# Shaping a nanobody against a microsporidian J domain protein

The target is a J domain-containing protein from Microsporidia, and its sequence here may cover just one domain.

Target sequence: MSYLNLSRNYTYSDLDQAYKQAIKKYHPIRTKTSTHLYKITSEYNYKKNQLKYNEYSVREVSVDEIERALCQCGHRYDLEMENDDIVECCWCSLKVKIVGRNRLE

The binder is a 118-residue nanobody with three binding loops, CDR1 to CDR3.

Starting sequence: QVQLQESGGGLVQAGGSLRLSCAASAAISSKVFMGWYRQAPGKERAAAAAAFSDGDTLAADSVKGRFTISRDNAKNTVYLQMNSLKPEDTAVYYCAALRLGGIAIYYWGQGTQVTVSS

Here is the predicted structure of the unmutated complex.
């Protein structure tokens, strides 16, 4: 049984929206249990990983664009990760690689 | 990790009001929901109110009409306005947040005690 209302060819945006709606529908205030939240989140993470199978490696973003770049979820990246070329989204923790930095030894 | 810090609890007489605050270390506008849970003595923690990213809110039947949850995205803060307080509202109140794909309900510190005297 699926909690997520998705078409056959859903996008990341479709998946995120379906997740948000399912979490609201089955919120513990309505259901008196957190069990559905765990199941919905498991299904979400599974389907998100399936979408990633068609993507190669960590997404790359230029150093000139990273401060204004948005994650696929619509939120900005956490730029407080010192000395790393890899940063995470503040919202969903998805990673991107910063390219074009002038790093000299 | 999002860190949440509750404040605003205290002792109040029945019929009184309190406003709880929850400050977040990351943008709350991006969370699937922000909410308040409470744990009365000898009871399990239960959801009291939730605010979703689309602006919808839910409240438990026991507090509906009396408690109002709101968000101030600029201050990264969620509020719980509690009116017409009753002795059965006595509990530790915990702030919680859910991110996309996250299972854990987040709260930080020991919560904030609300005590309603008759």
């Amino acid at each position: 049984m699926s909690y997520l209302n998705l078409s056959r060819n859903y996008t990341y945006s479709d998946l995120d929206q379906a997740y948000k709606q399912a979490i609201k529908k089955y919120h513990p205030i309505r259901t008196k249990t957190s069990t559905h939240l765990y199941k919905i989140t498991s299904e979400y993470n599974y389907k998100k990983n399936q979408l990633k199978y068609n993507e190669y490696s960590v997404r790359e973003v230029s150093v000139d664009e990273i401060e204004r770049a948005l994650c696929q979820c619509g939120h900005r990246y956490d730029l407080e990760m010192e000395n790393d070329d890899i940063v995470e989204c503040c919202w969903c923790s998805l990673k991107v690689k910063i390219v074009g930095r002038n790093r000299l030894e | 990790q999002v860190q949440l810090q509750e404040s605003g609890g205290g002792l109040v007489q029945a019929g009184g009001s309190l406003r709880l605050s929850c400050a977040a270390s990351a943008a709350i506008s991006s969370k699937v929901f922000m909410g308040w849970y409470r744990q009365a003595p000898g009871k399990e923690r239960a959801a009291a109110a939730a605010a979703f990213s689309d602006g919808d809110t839910l409240a438990a039947d026991s507090v509906k009409g009396r408690f109002t949850i709101s968000r101030d995205n600029a201050k990264n803060t969620v509020y719980l306005q509690m009116n017409s307080l009753k002795p059965e509202d006595t509990a530790v109140y915990y702030c919680a947040a859910l991110r996309l794909g996250g299972i854990a309900i987040y709260y930080w510190g020991q919560g904030t005690q609300v005590t309603v005297s008759s």

The site is a largely helical surface running roughly from target Asp16 to Tyr44, with His27 in a loop. Numbering is sequential along each chain and follows no antibody scheme. All structures and changes in binding are computed, not measured. Each trial alters the best design so far, and its replacements are kept only if the prediction improves.

## Trial 1: K31F, S53Y, I103G

Binder Lys31 (CDR1) has no stable contact, Ser53 (CDR2) grazes target Lys20, and Ile103 (CDR3) rests against target Tyr38. With these replacements, predicted binding improves over the starting design, and all three are kept.

Phe31 makes no lasting contact, Tyr53 lies against target Lys20, and Gly103 brushes target Tyr44 and Asn45. The binder shifts, letting its Gly101 backbone hydrogen-bond to target Lys48. The new ring contact or a more flexible CDR3 may help, but their effects cannot be separated.

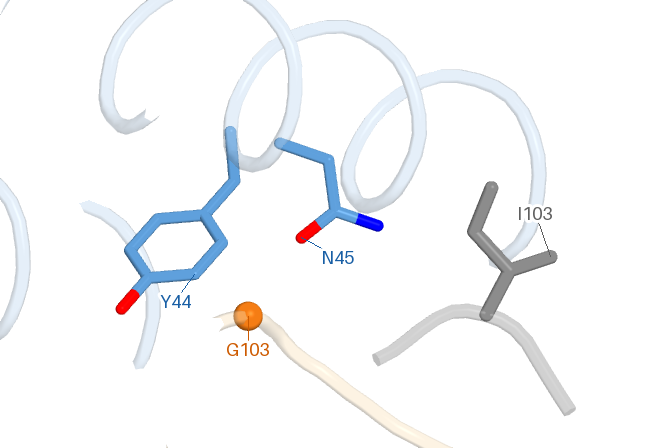
I103G near target Tyr44 and Asn45, with the old binder overlaid on the new pose (old side chain gray, new orange, target blue). In every panel, a dashed line is a polar contact in that particular model; a bond that most other predictions lack is treated as absent in the text.

## Trial 2: Y53K, G103Y

Binder Tyr53 leans on target Lys20, while Gly103 skims target Tyr44 and Asn45. What this pair does is sharply reduce predicted binding.

Tyr103 meets target Asn45, Lys48 and Asn49, hydrogen-bonding to the last. Lys53, however, puts a positive charge beside target Lys20, and repulsion may outweigh those gains.

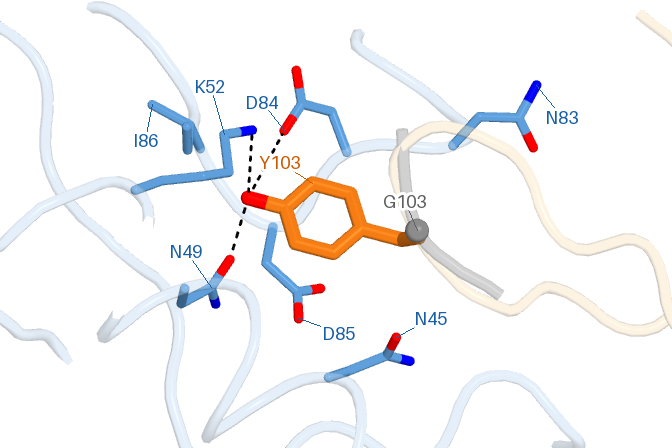
G103Y near target Asn45, Asn49 and Lys52, with the old binder overlaid on the new pose.

## Trial 3: Y53S, G101L, A104P

Binder Tyr53 contacts target Lys20. In CDR3, the backbones of Gly101 and Ala104 hydrogen-bond to target Lys48 and Asn45 respectively, and Ala104 touches target Tyr19 and Tyr44. Once the replacements are made, the modelled interaction is about as strong as before.

Ser53 and Leu101 lack steady contacts, and both hydrogen bonds disappear. Pro104 fits against target Tyr19, Thr41 and Tyr44, perhaps compensating.

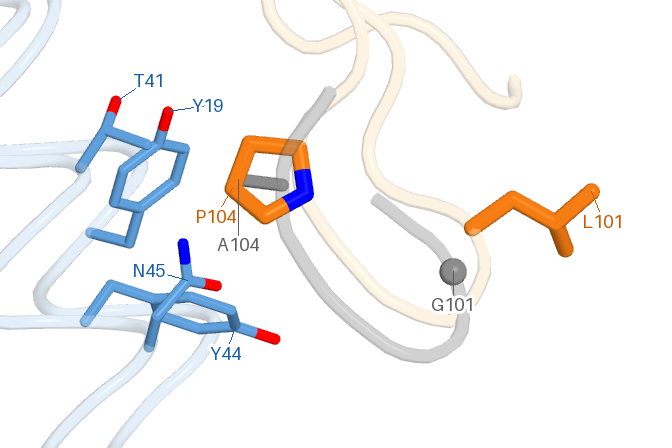
A104P and G101L with target Tyr19, Thr41, Tyr44 and Asn45.

## Trial 4: Y53S, A104P

Binder Tyr53, beside target Lys20, and Ala104, beside target Tyr19, Tyr44 and Asn45, change again, now without G101L. In terms of predicted binding, this is neither a gain nor a loss.

Ser53 and Pro104 only graze target Lys20 and Thr41 respectively, and the backbone bonds are lost again. Those bonds seem dispensable, and comparison with trial 3 suggests that G101L matters little here.

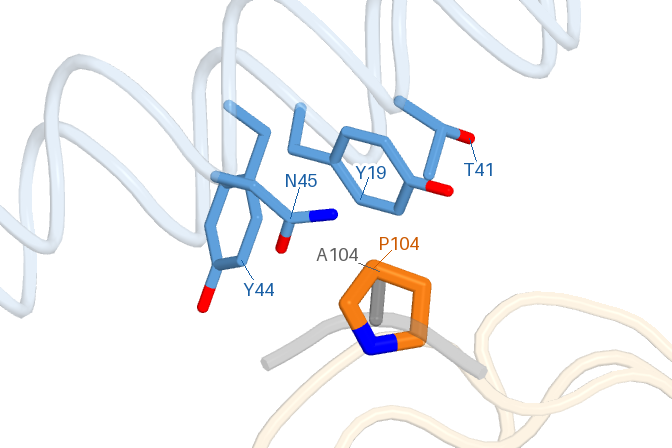
A104P with target Tyr19, Thr41, Tyr44 and Asn45.

## Trial 5: Y53P, D56E

Binder Tyr53 touches target Lys20, and Asp56 (CDR2) forms a salt bridge with target Lys24. Predicted binding deteriorates versus the best design so far.

The longer Glu56 bridges to both target Lys24 and Arg30, but Pro53 and binder Leu100 lose hold of target Lys20. Since serine is tolerated at 53, proline's backbone constraint may matter more than the missing ring.

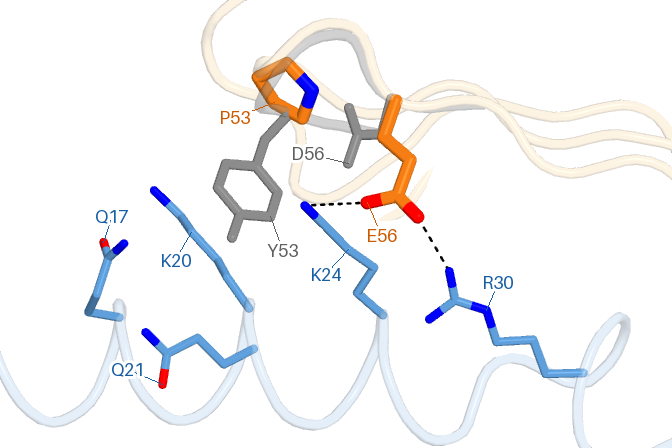
D56E and Y53P with target Lys20, Lys24 and Arg30.

## Trial 6: I28L, Y106L

Binder Ile28 (CDR1) has no steady contact, and Tyr106 (CDR3) lies against target Leu37. The effect is to boost predicted binding, so both replacements are carried forward.

Neither leucine holds a stable contact, and several contacts elsewhere lapse. The contacts do not explain this gain.

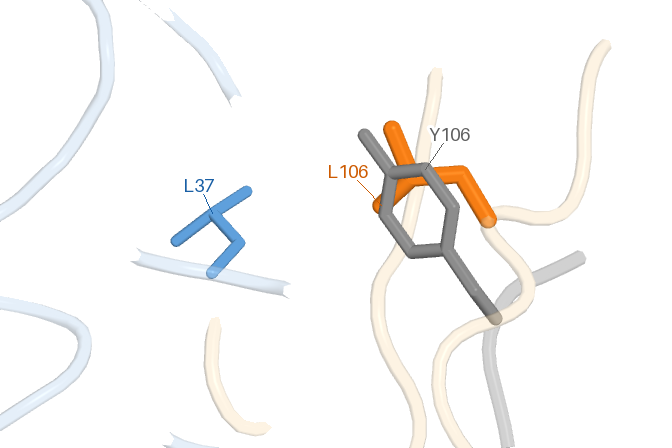
Y106L near target Leu37.

## Trial 7: F33Y, Y53K, G101E

Binder Phe33 (CDR1) sits against target Ile23 and His27, Tyr53 against target Lys20, and Gly101 lightly against target Tyr44 and Lys48. After these replacements, the computed interaction is severely undermined.

Tyr33 keeps both partners, Glu101 finds none, and binder Val32 loses target Tyr19 and Ile23. Lys53 again approaches target Lys20, making charge repulsion a recurring suspect.

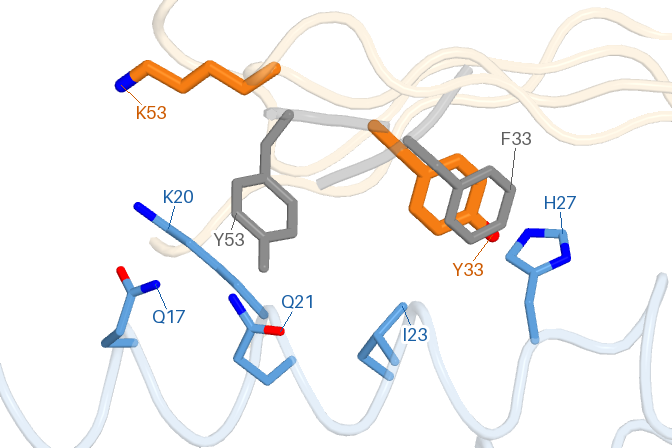
F33Y and Y53K with target Lys20, Ile23 and His27.

## Trial 8: Y53R, L100F

Binder Tyr53 adjoins target Lys20, and Leu100 (CDR3) touches target Asp16 and Tyr19. For predicted binding, this pair is a large step backward.

Phe100 keeps those contacts and adds target Lys20, while Arg53 has no steady partner. A positive charge probably suits this lysine-rich helix poorly, although the bulkier Phe100 could share the blame.

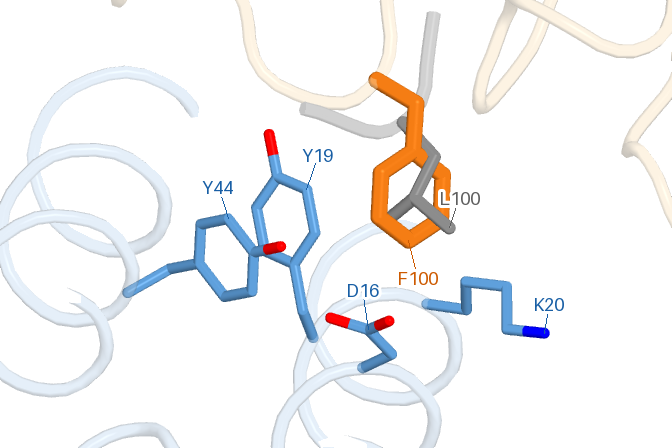
L100F with target Asp16, Tyr19, Lys20 and Tyr44.

## Trial 9: F52D, A104L

Binder Phe52 (CDR2) covers target Lys24 and His27, and Ala104 now touches target Tyr38 and Thr41. Predicted binding falls far below that of the best design so far.

The variant cannot be placed reliably, so its contacts are unknown. Losing the ring at 52 or crowding position 104 could each be responsible.

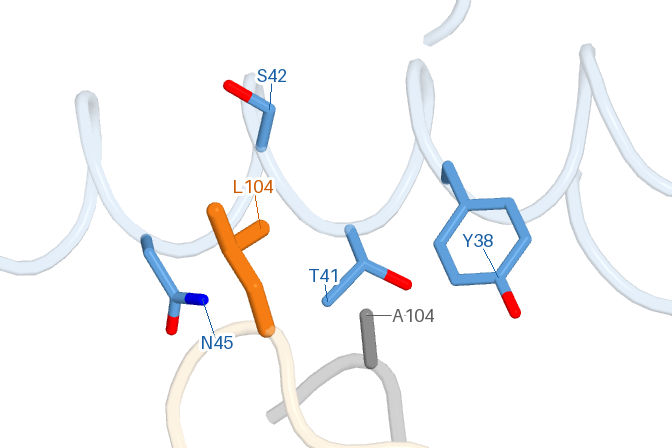
A104L with target Tyr38, Thr41, Ser42 and Asn45.

## Trial 10: F33H, A104L

Binder Phe33 contacts target Ile23 and His27, and Ala104 contacts target Tyr38 and Thr41. What these replacements do is greatly weaken modelled binding.

His33 hydrogen-bonds to target His27 but loses Ile23, and Leu104 retains only target Thr41. A polar bond may be a poor exchange for these hydrophobic contacts.

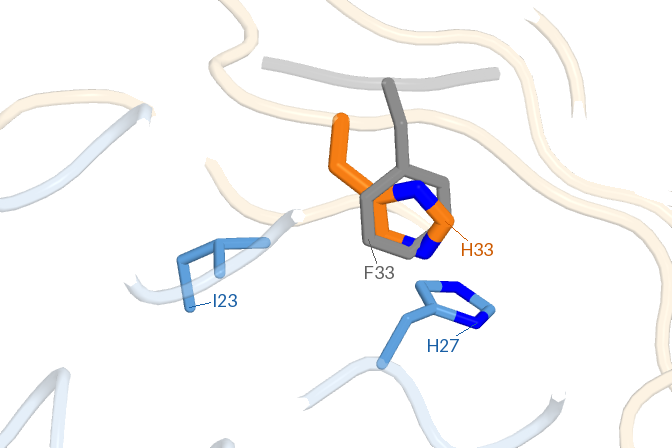
F33H with target Ile23 and His27.

## Trial 11: F52E, G101M, A104I

Binder Phe52 rests on target Lys24 and His27, Gly101 grazes target Tyr44 and Lys48, and Ala104 meets target Tyr38 and Thr41. Once all three change, the predicted interaction is much weaker.

Glu52 gains a salt bridge to target Arg30 but loses His27. Met101 has no stable partner, and Ile104 touches target Tyr19, Thr41 and Tyr44. Binder Val32 and Leu98 both leave target Ile23, suggesting that added charge pairing cannot offset a loosened hydrophobic center.

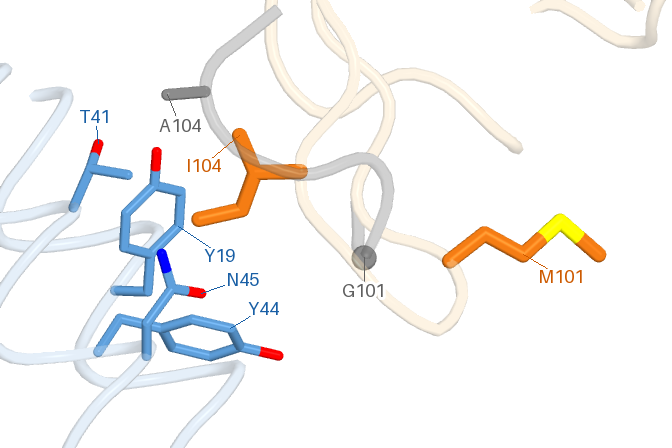
A104I and G101M near target Tyr19, Thr41, Tyr44 and Asn45, with the old binder overlaid on the new pose.

## Trial 12: F52Y, D56W, L100H

Binder Phe52 touches target Lys24 and His27, Asp56 pairs with that same lysine, and Leu100 meets target Asp16 and Tyr19. In terms of predicted binding, the set is a major setback.

No trustworthy placement emerges. Tryptophan cannot form the salt bridge, and the other replacements add polarity to close contacts, so several causes are plausible.

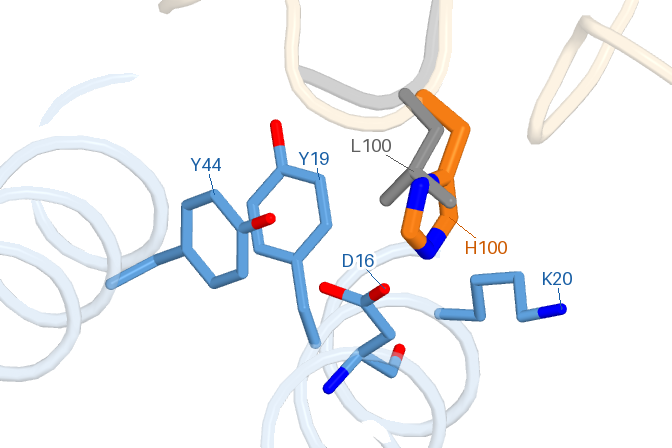
L100H near target Asp16, Tyr19, Lys20 and Tyr44, with the variant overlaid on the earlier pose.

## Trial 13: F33V, L98I, A104G

Binder Phe33 and Leu98 (CDR3) share target Ile23, with Phe33 also reaching His27, while Ala104 touches target Tyr38 and Thr41. Predicted binding holds steady versus the best design so far.

Val33 keeps target Ile23, Ile98 touches it and Tyr19, and Gly104 skims target Tyr19 and Thr41. The binder's Gly103 backbone gains a hydrogen bond to target Asn45. Position 33 may need hydrophobic character more than a ring.

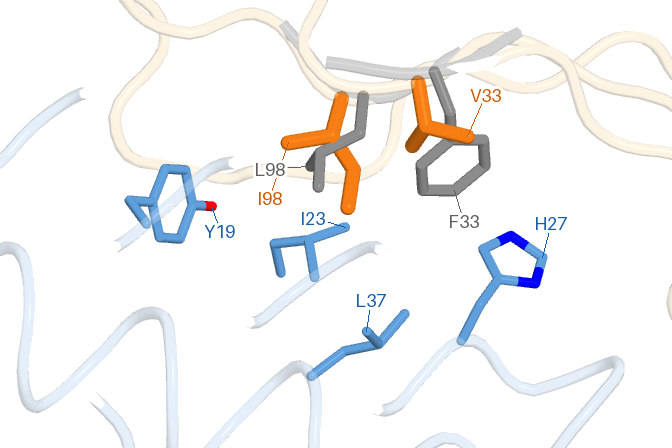
L98I and F33V with target Tyr19, Ile23, His27 and Leu37.

## Trial 14: F52L, A59D

Binder Phe52 spans target Lys24 and His27, and Ala59 (CDR2) brushes target Ile29. The pair's effect is to reduce predicted binding.

Asp59 still only brushes target Ile29, while Leu52 keeps target Lys24 but loses His27. The missing ring contact is a likely cause, though the added charge may contribute.

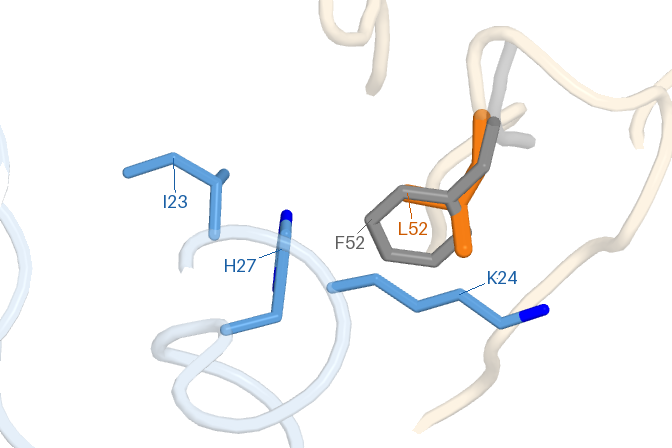
F52L with target Ile23, Lys24 and His27.

## Trial 15: F52Y, L98F, A104T

Binder Phe52 contacts target Lys24 and His27, Leu98 target Ile23, and Ala104 target Tyr38 and Thr41. With the replacements made, the modelled interaction is badly undermined.

The binder's position is too uncertain to assign contacts. All three side chains grow, so crowding is possible, and Tyr52 also features in the similar result of trial 12.

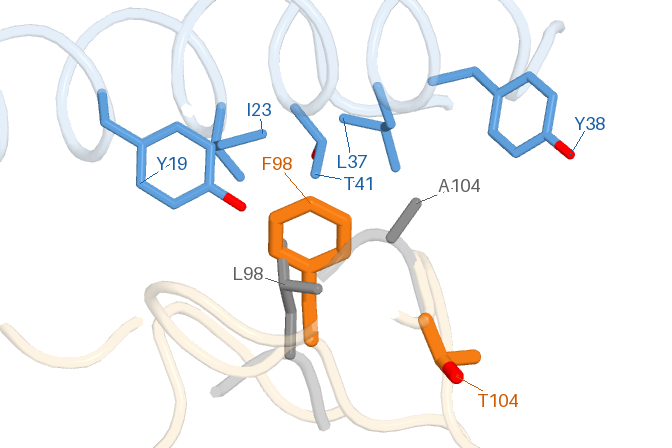
L98F and A104T with target Tyr19, Ile23, Leu37, Tyr38 and Thr41.

## Trial 16: A50I, Y53F

In CDR2, binder Ala50 touches target His27 and Tyr53 touches target Lys20. Predicted binding is neither better nor worse for these replacements.

Ile50 keeps target His27, and Phe53 stretches along target Lys20, Gln21 and Lys24. The tyrosine hydroxyl appears unnecessary, and the broader contact brings no evident benefit.

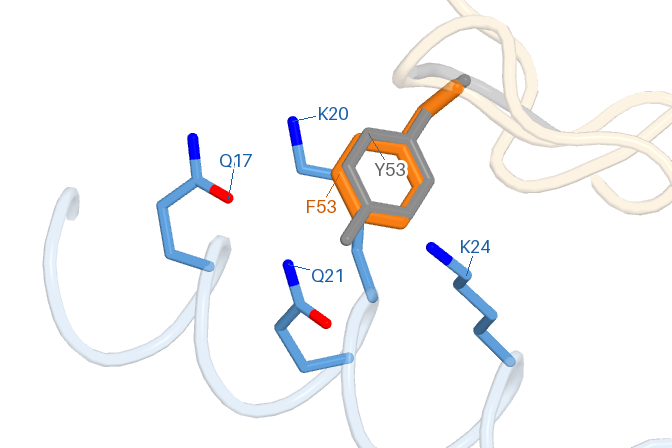
Y53F with target Gln17, Lys20, Gln21 and Lys24.

## Trial 17: M34I, L98N

Binder Met34 (CDR1) has no lasting contact, and Leu98 rests against target Ile23. Predicted binding improves over the best design so far, and both replacements are kept.

Asn98 hydrogen-bonds to target Tyr19. Binder Asp54 and Asp56 settle against target Lys24, and binder Ile105 reaches target Leu37. The new bond may help, though Ile34, still without a steady contact, could act by adjusting the loops.

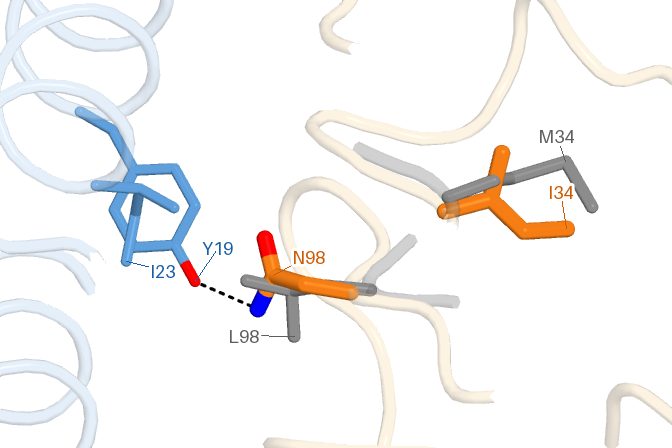
L98N and M34I with target Tyr19 and Ile23.

## What this target wants from a binder

The best design overall comes from trial 17 and carries I28L, K31F, M34I, S53Y, L98N, I103G and Y106L. It is predicted to bind far better than the start, with a confidently modelled interface.

Final sequence: QVQLQESGGGLVQAGGSLRLSCAASAALSSFVFIGWYRQAPGKERAAAAAAFYDGDTLAADSVKGRFTISRDNAKNTVYLQMNSLKPEDTAVYYCAANRLGGGAILYWGQGTQVTVSS

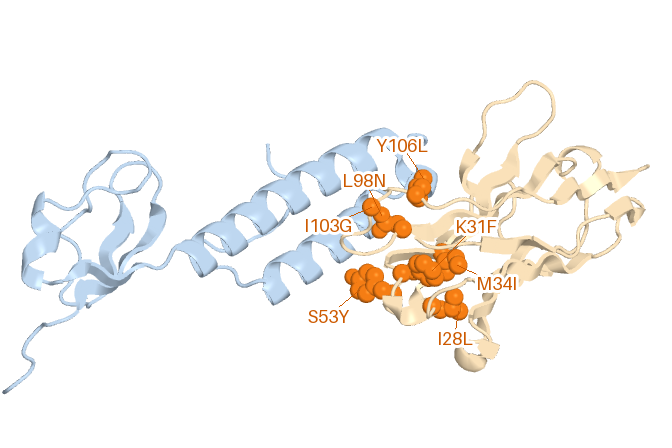
The final complex, with the target pale blue, the binder pale orange and side chains that differ from the start as orange spheres.

The predictions favor a hydrophobic center, with binder Val32 and Phe33 over target Ile23, and binder Phe33, Ala50 and Phe52 around target His27. Every variant that replaces Phe52 fares worse, even with tyrosine. At the edges, binder Ala47 and Leu58 cover target Ile29, binder Leu100 meets target Asp16, Tyr19 and Tyr44, and binder Ile105 and Leu106 cover target Leu37.

The favored polar contacts pair binder Asp54 and Asp56 with target Lys24, and binder Asn98 with target Tyr19. Binder position 53 accepts an uncharged ring or serine, and position 104 accepts alanine, glycine or proline.

The predictions disfavor lysine, arginine or proline at binder position 53, polar rings at 33, rings at 100 and branched side chains at 104. Because replacements are always made in groups, these preferences are inferences from patterns across the trials.